# Editing an antibody Fv against a Parcubacteria regulator

The starting design was an antibody Fv modelled against a putative transcriptional regulator from the Parcubacteria group, possibly a single domain of it. All structures and binding effects here were computed, and none was measured.

Target: MSQVISKKTDKKIKNEPVCGKALARGLKIFGDTWTLFIINSLSSGEKRFCELQREVGDLNPVTLTNRLKTLEGEGFIDRKKEAIDKLSVSYLLTKKGRGMLPVLKKIESFAKQYV

Starting design: VH: EVQLVESGGDLVKPGGSLKLSCAASGFTFSYYEMSWVRQTPDKRLEWVATIASRSEETYYPDSVKGRFTISRDNAKNTLYLQMSSLKSEDSAMYYCARSKYYEAYFFDYWGQGTLVTVSA VL: DIVMTQSPSSLTVTAGEKVTMSCTSSQSLYDSDIGMNELTWYQQKPGQPPKVLIYWASFRESGVPDRFTGSGSGTDFTLTISSVQAEDLAVYYCQNGLSKPPTFGGGTKLELK

HC and LC mark the antibody's heavy and light chains, each numbered sequentially.

The heavy chain sat over the target's S43–E55 stretch, a loop between helices. HC Y31 lay against target K47, E51 and E55, HC R54 formed a salt bridge with E51, and HC Y102 shared a backbone hydrogen bond with S43. The light chain followed a lysine-rich target helix, with LC D33 pairing with K95 and LC M36 and W56 resting on P102. HC E103 reached the same helix at R98.

## Step 1: HC E33→L, HC R54→S

Predicted affinity decreased sharply with these edits. HC E33 in CDR-H1 had only grazed target S44, whereas HC R54 in CDR-H2 had lain against E46 and paired with E51. Serine cannot supply that reach or charge, a plausible cost, but the variant had no reliable pose to inspect.

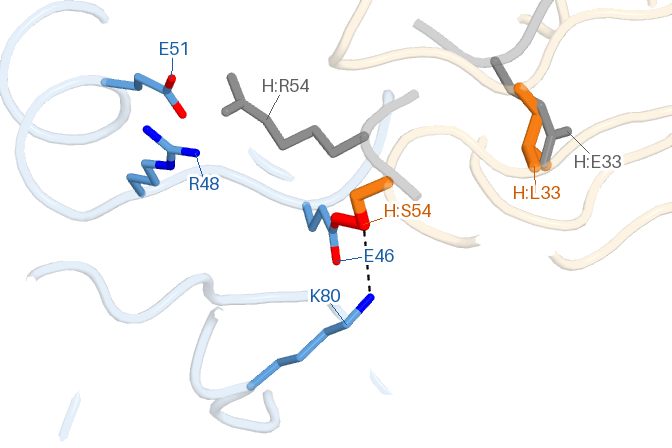
HC R54→S and E33→L near target E46, R48 and E51, with old side chains gray, new ones orange and target residues blue. Dashes in these pictures mark polar contacts in a single prediction; a bond that most other predictions lack is treated as absent in the text.

## Step 2: HC Y102→F, LC M36→L, LC R60→K

This variant was a poorer predicted binder. HC Y102 in CDR-H3 had covered target S44 and G45, LC M36 in CDR-L1 had touched P102, and LC R60 had no consistent partner. All three swaps were conservative, and with the new binding geometry uncertain, the loss went unexplained.

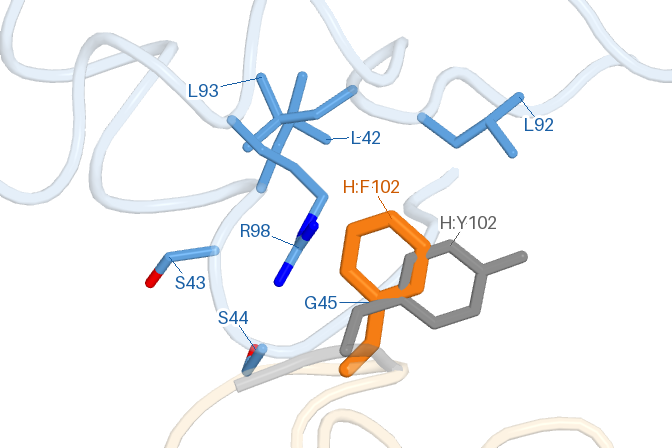
HC Y102→F beside target S43, S44, G45 and L92.

## Step 3: HC Y102→F, LC Y55→R

The pair was predicted to be strongly deleterious, and no dependable pose emerged. LC Y55, a framework residue, had leaned on target K105. Arginine there might repel the lysine, although the missing hydroxyl at HC 102 could also have mattered.

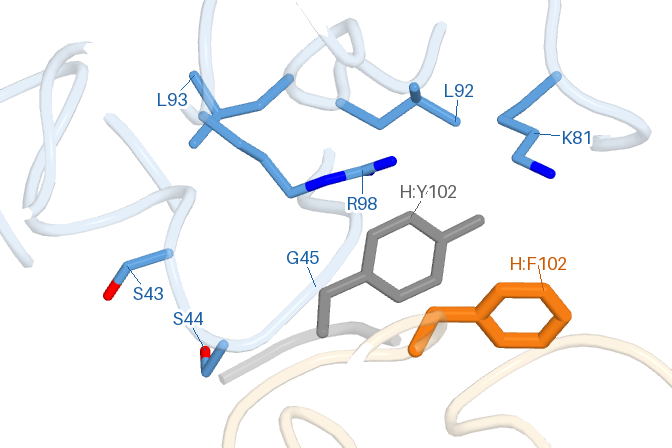
HC Y102→F, laid onto the earlier design's pose, near target S43, G45 and L92.

## Step 4: HC E103→G, HC A104→S, LC I34→L

Together these were expected to enhance affinity, and the variant became the working design. In CDR-H3, glycine gave up the salt bridge from HC E103 to target R98, while HC S104 made a hydrogen bond to that arginine which alanine had not offered. LC 34 in CDR-L1 shifted its contact from target R98 and G99 to P102. Leucine may fit the proline ring better, but no edit was tested alone.

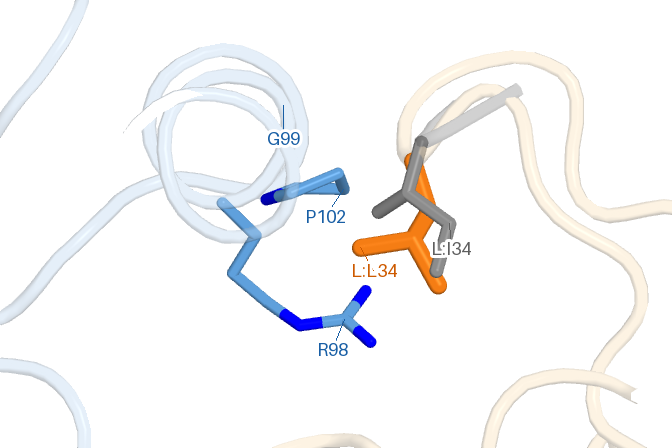
LC I34→L beside target R98, G99 and P102.

## Step 5: HC S53→F, LC D31→N, LC L34→D

These edits were expected to hurt considerably. LC D31 had formed a salt bridge with target R98, which neutral asparagine cannot do, and aspartate replaced the leucine on P102. HC S53, barely reaching target E46, became much bulkier. The variant could not be placed reliably, so these remained candidate explanations.

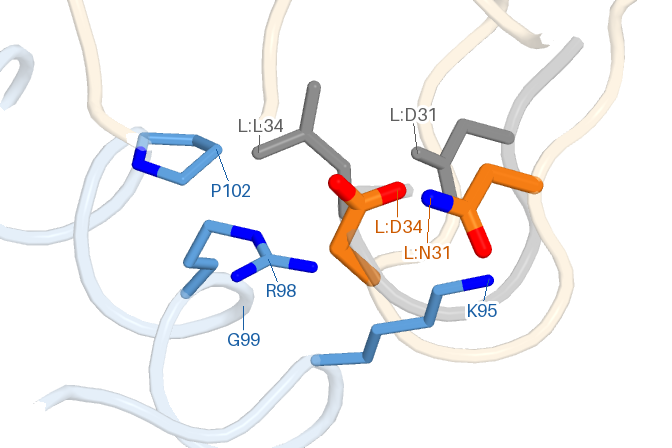
LC L34→D and D31→N near target K95, R98 and P102.

## Step 6: LC L34→D, LC S62→Y

A large decrease in predicted affinity followed. LC D34 only brushed target G99 and P102, where leucine had sat against the proline. LC Y62 in CDR-L2 lost serine's faint contact with target K112. Both variants carrying LC D34 fared badly, suggesting that a short, charged side chain suits this nonpolar spot poorly.

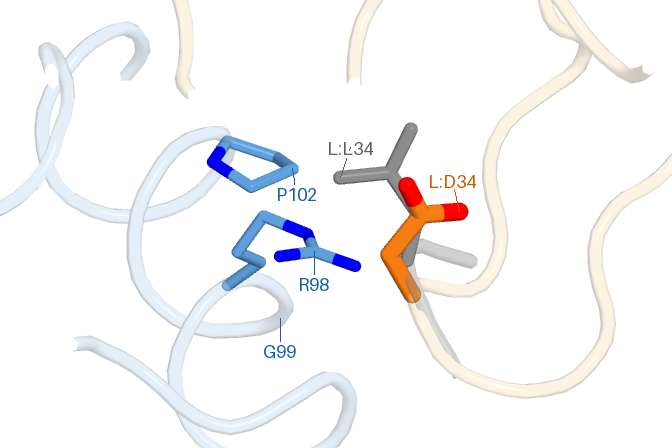
LC L34→D facing target R98, G99 and P102.

## Step 7: LC M36→E, LC N37→S

The result was a better predicted binder and replaced the working design. LC E36 stayed against target P102, as methionine had, and LC F59 gained contact with it too. LC 37 had no regular partner before or after. Glutamate's methylene groups can cover a proline, and its charge may suit the basic helix, though no new salt bridge appeared.

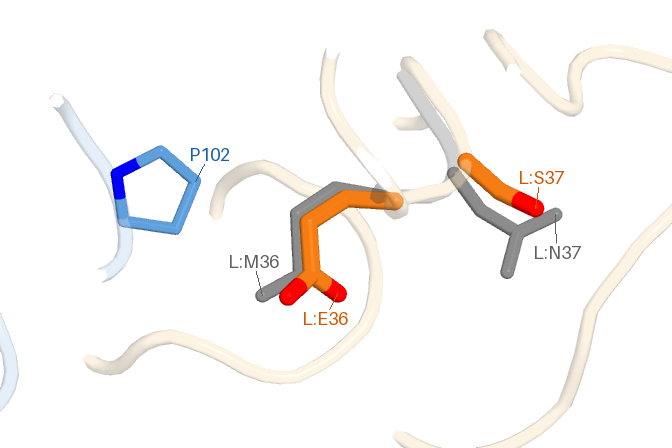
LC M36→E and N37→S near target P102.

## Step 8: HC S53→R, LC W56→S, LC F59→L

This combination was expected to reduce affinity greatly. In CDR-L2, LC W56 had covered target L101 and P102, and LC F59 had spanned P102, K105 and K106. HC S53 had scarcely touched target E46. Removing both aromatic rings probably cost nonpolar contact, but there was no trustworthy pose to confirm it.

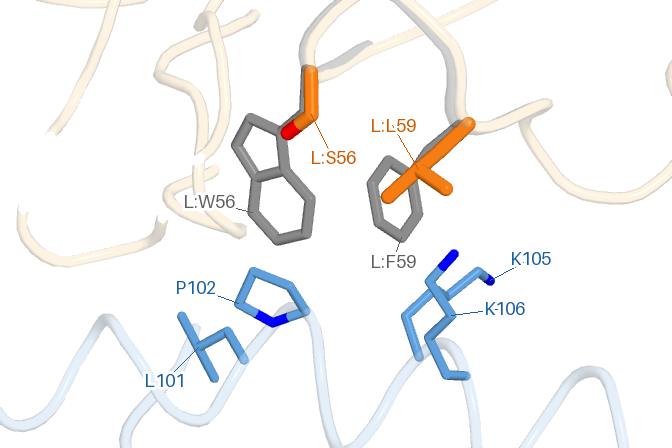
LC F59→L and W56→S, laid onto the earlier design's pose, by target L101, P102, K105 and K106.

## Step 9: HC Y31→S, LC S62→W

The two edits were predicted to be deleterious. HC S31 in CDR-H1 kept contact with target K47 but lost tyrosine's contacts with E51 and E55 and the backbone hydrogen bond to S44. Tryptophan removed a hydrogen bond that LC S62 had made to target K112 in this comparison. HC Y101 gained contact with target L101, apparently too little to compensate.

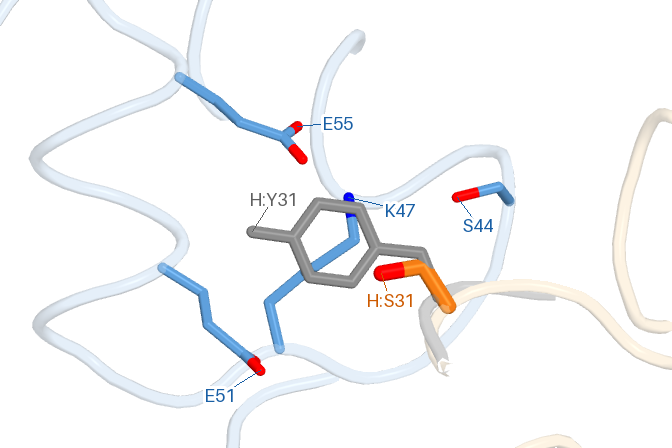
HC Y31→S among target S44, K47, E51 and E55.

## Step 10: HC Y102→Q, LC L34→F

Predicted affinity decreased. HC Q102 retained the backbone hydrogen bonds to target S43 and R98 but lost the contact tyrosine now made with L92. LC F34 touched target R98 and P102, as leucine had, yet the LC D31 salt bridge to R98 disappeared. Either loss may have outweighed new contacts from HC Y101 and LC W56.

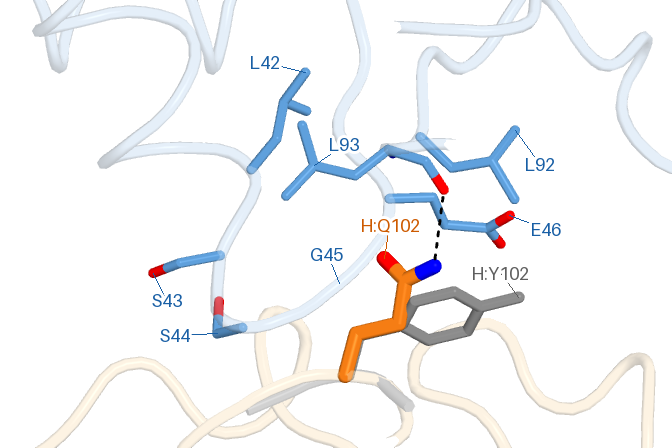
HC Y102→Q near target S43, G45 and L92.

## Step 11: HC Y31→D, HC Y102→V, LC Y55→L

Replacing these tyrosines gave a much poorer predicted binder. HC D31 put a negative charge near target E51 and E55, probably repelling residues the ring had covered. HC V102 lost target L92 and the backbone bond to R98, and LC L55 hardly reached K105. The design was worse despite gains that included a salt bridge from LC E61 to target K105.

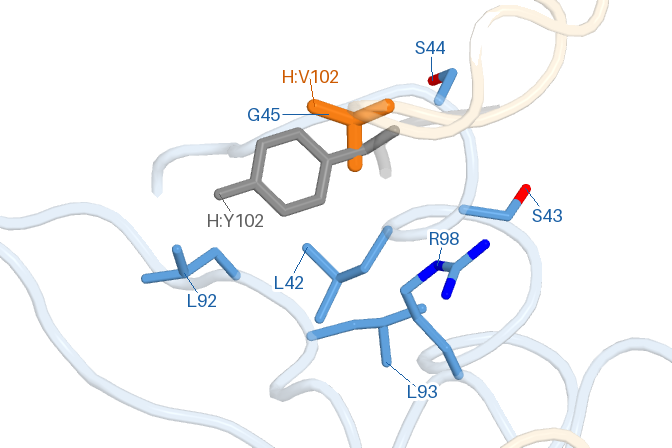
HC Y102→V near target S43, S44, G45 and L92.

## Step 12: HC A52→S, HC S55→G, HC S99→G

These edits were predicted to be beneficial and were carried into the working design. None of the new residues touched the target consistently, and only HC S55 had previously grazed it, at E46 and K80. However, neighboring HC R54 gained a salt bridge with target E46 and contacts with R48 and E82. The changes may have let CDR-H2 position its arginine better.

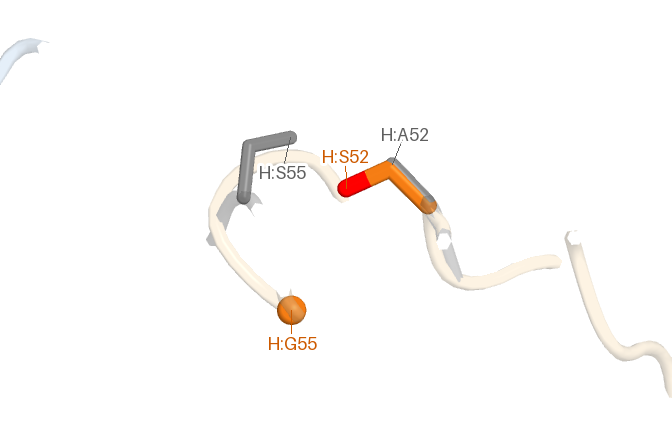
HC S55→G and A52→S, with the old binder laid onto the new pose and no target residue close enough to draw.

## Step 13: HC Y102→D, LC D31→S, LC D33→S

Affinity was expected to fall steeply. HC D102 gained a salt bridge with target R98 but left L92. LC S31 lost aspartate's bridges to target K95 and R98, while LC S33 still touched K95. The HC S104 hydrogen bond and two HC R54 contacts also vanished. One new charge pair apparently could not replace this network.

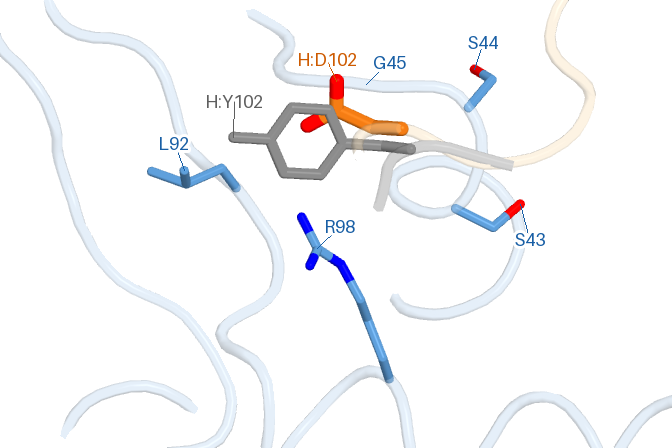
HC Y102→D near target S43, G45, L92 and R98.

## Step 14: HC Y102→S, LC L34→F, LC S62→L

This set was expected to hurt. HC S102 kept both backbone hydrogen bonds but no longer covered target G45 or L92. LC F34 added contact with target R98, and LC D31 again lost its bridge there, hinting that the ring interferes. LC 62 remained marginal at target K112.

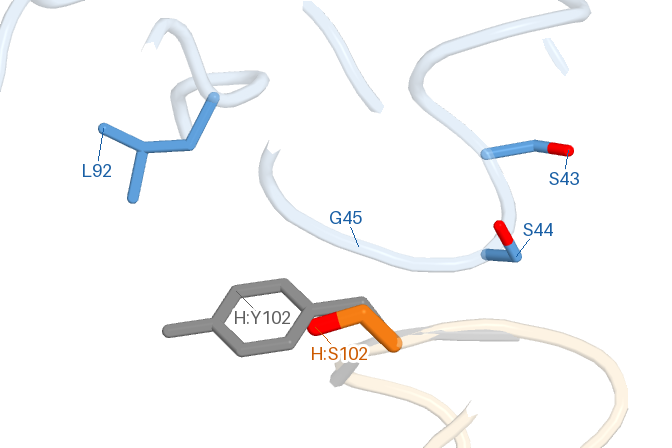
HC Y102→S near target S43, S44, G45 and L92.

## The final design

The design from step 12 was the best overall, a far better predicted binder than the start, with a confidently modelled interface. It carried HC A52→S, S55→G, S99→G, E103→G and A104→S, plus LC I34→L, M36→E and N37→S.

Final design: VH: EVQLVESGGDLVKPGGSLKLSCAASGFTFSYYEMSWVRQTPDKRLEWVATISSRGEETYYPDSVKGRFTISRDNAKNTLYLQMSSLKSEDSAMYYCARGKYYGSYFFDYWGQGTLVTVSA VL: DIVMTQSPSSLTVTAGEKVTMSCTSSQSLYDSDLGESELTWYQQKPGQPPKVLIYWASFRESGVPDRFTGSGSGTDFTLTISSVQAEDLAVYYCQNGLSKPPTFGGGTKLELK

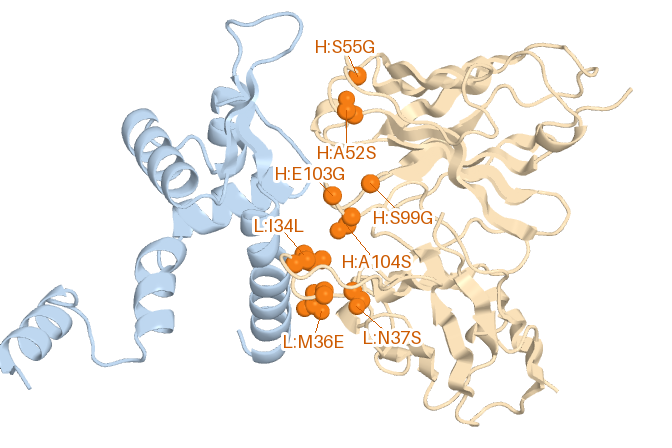
The final complex, with the target pale blue, the binder pale orange and side chains that differ from the start as orange spheres.

## What the predictions favor

On the heavy-chain side, the predictions favored tyrosine at HC 31 across target K47, E51 and E55, and arginine at HC 54 among E46, E51 and E82. They also favored tyrosine at HC 102, bonded to the S43 backbone and covering G45 and L92. Every variant replacing it fared worse, even with phenylalanine.

Along the basic helix, they favored acids at LC 31 for target K95 and R98 and at LC 38 for R98, with a hydroxyl at HC 104. Target P102 was best surrounded by leucine at LC 34, glutamate at LC 36 and aromatics at LC 56 and 59.

The predictions argued against shrinking the interface aromatics, removing the charge at HC 54 or LC 31, and placing aspartate at HC 31 or aspartate or phenylalanine at LC 34. Because edits always came in groups, each single-position preference remains an inference.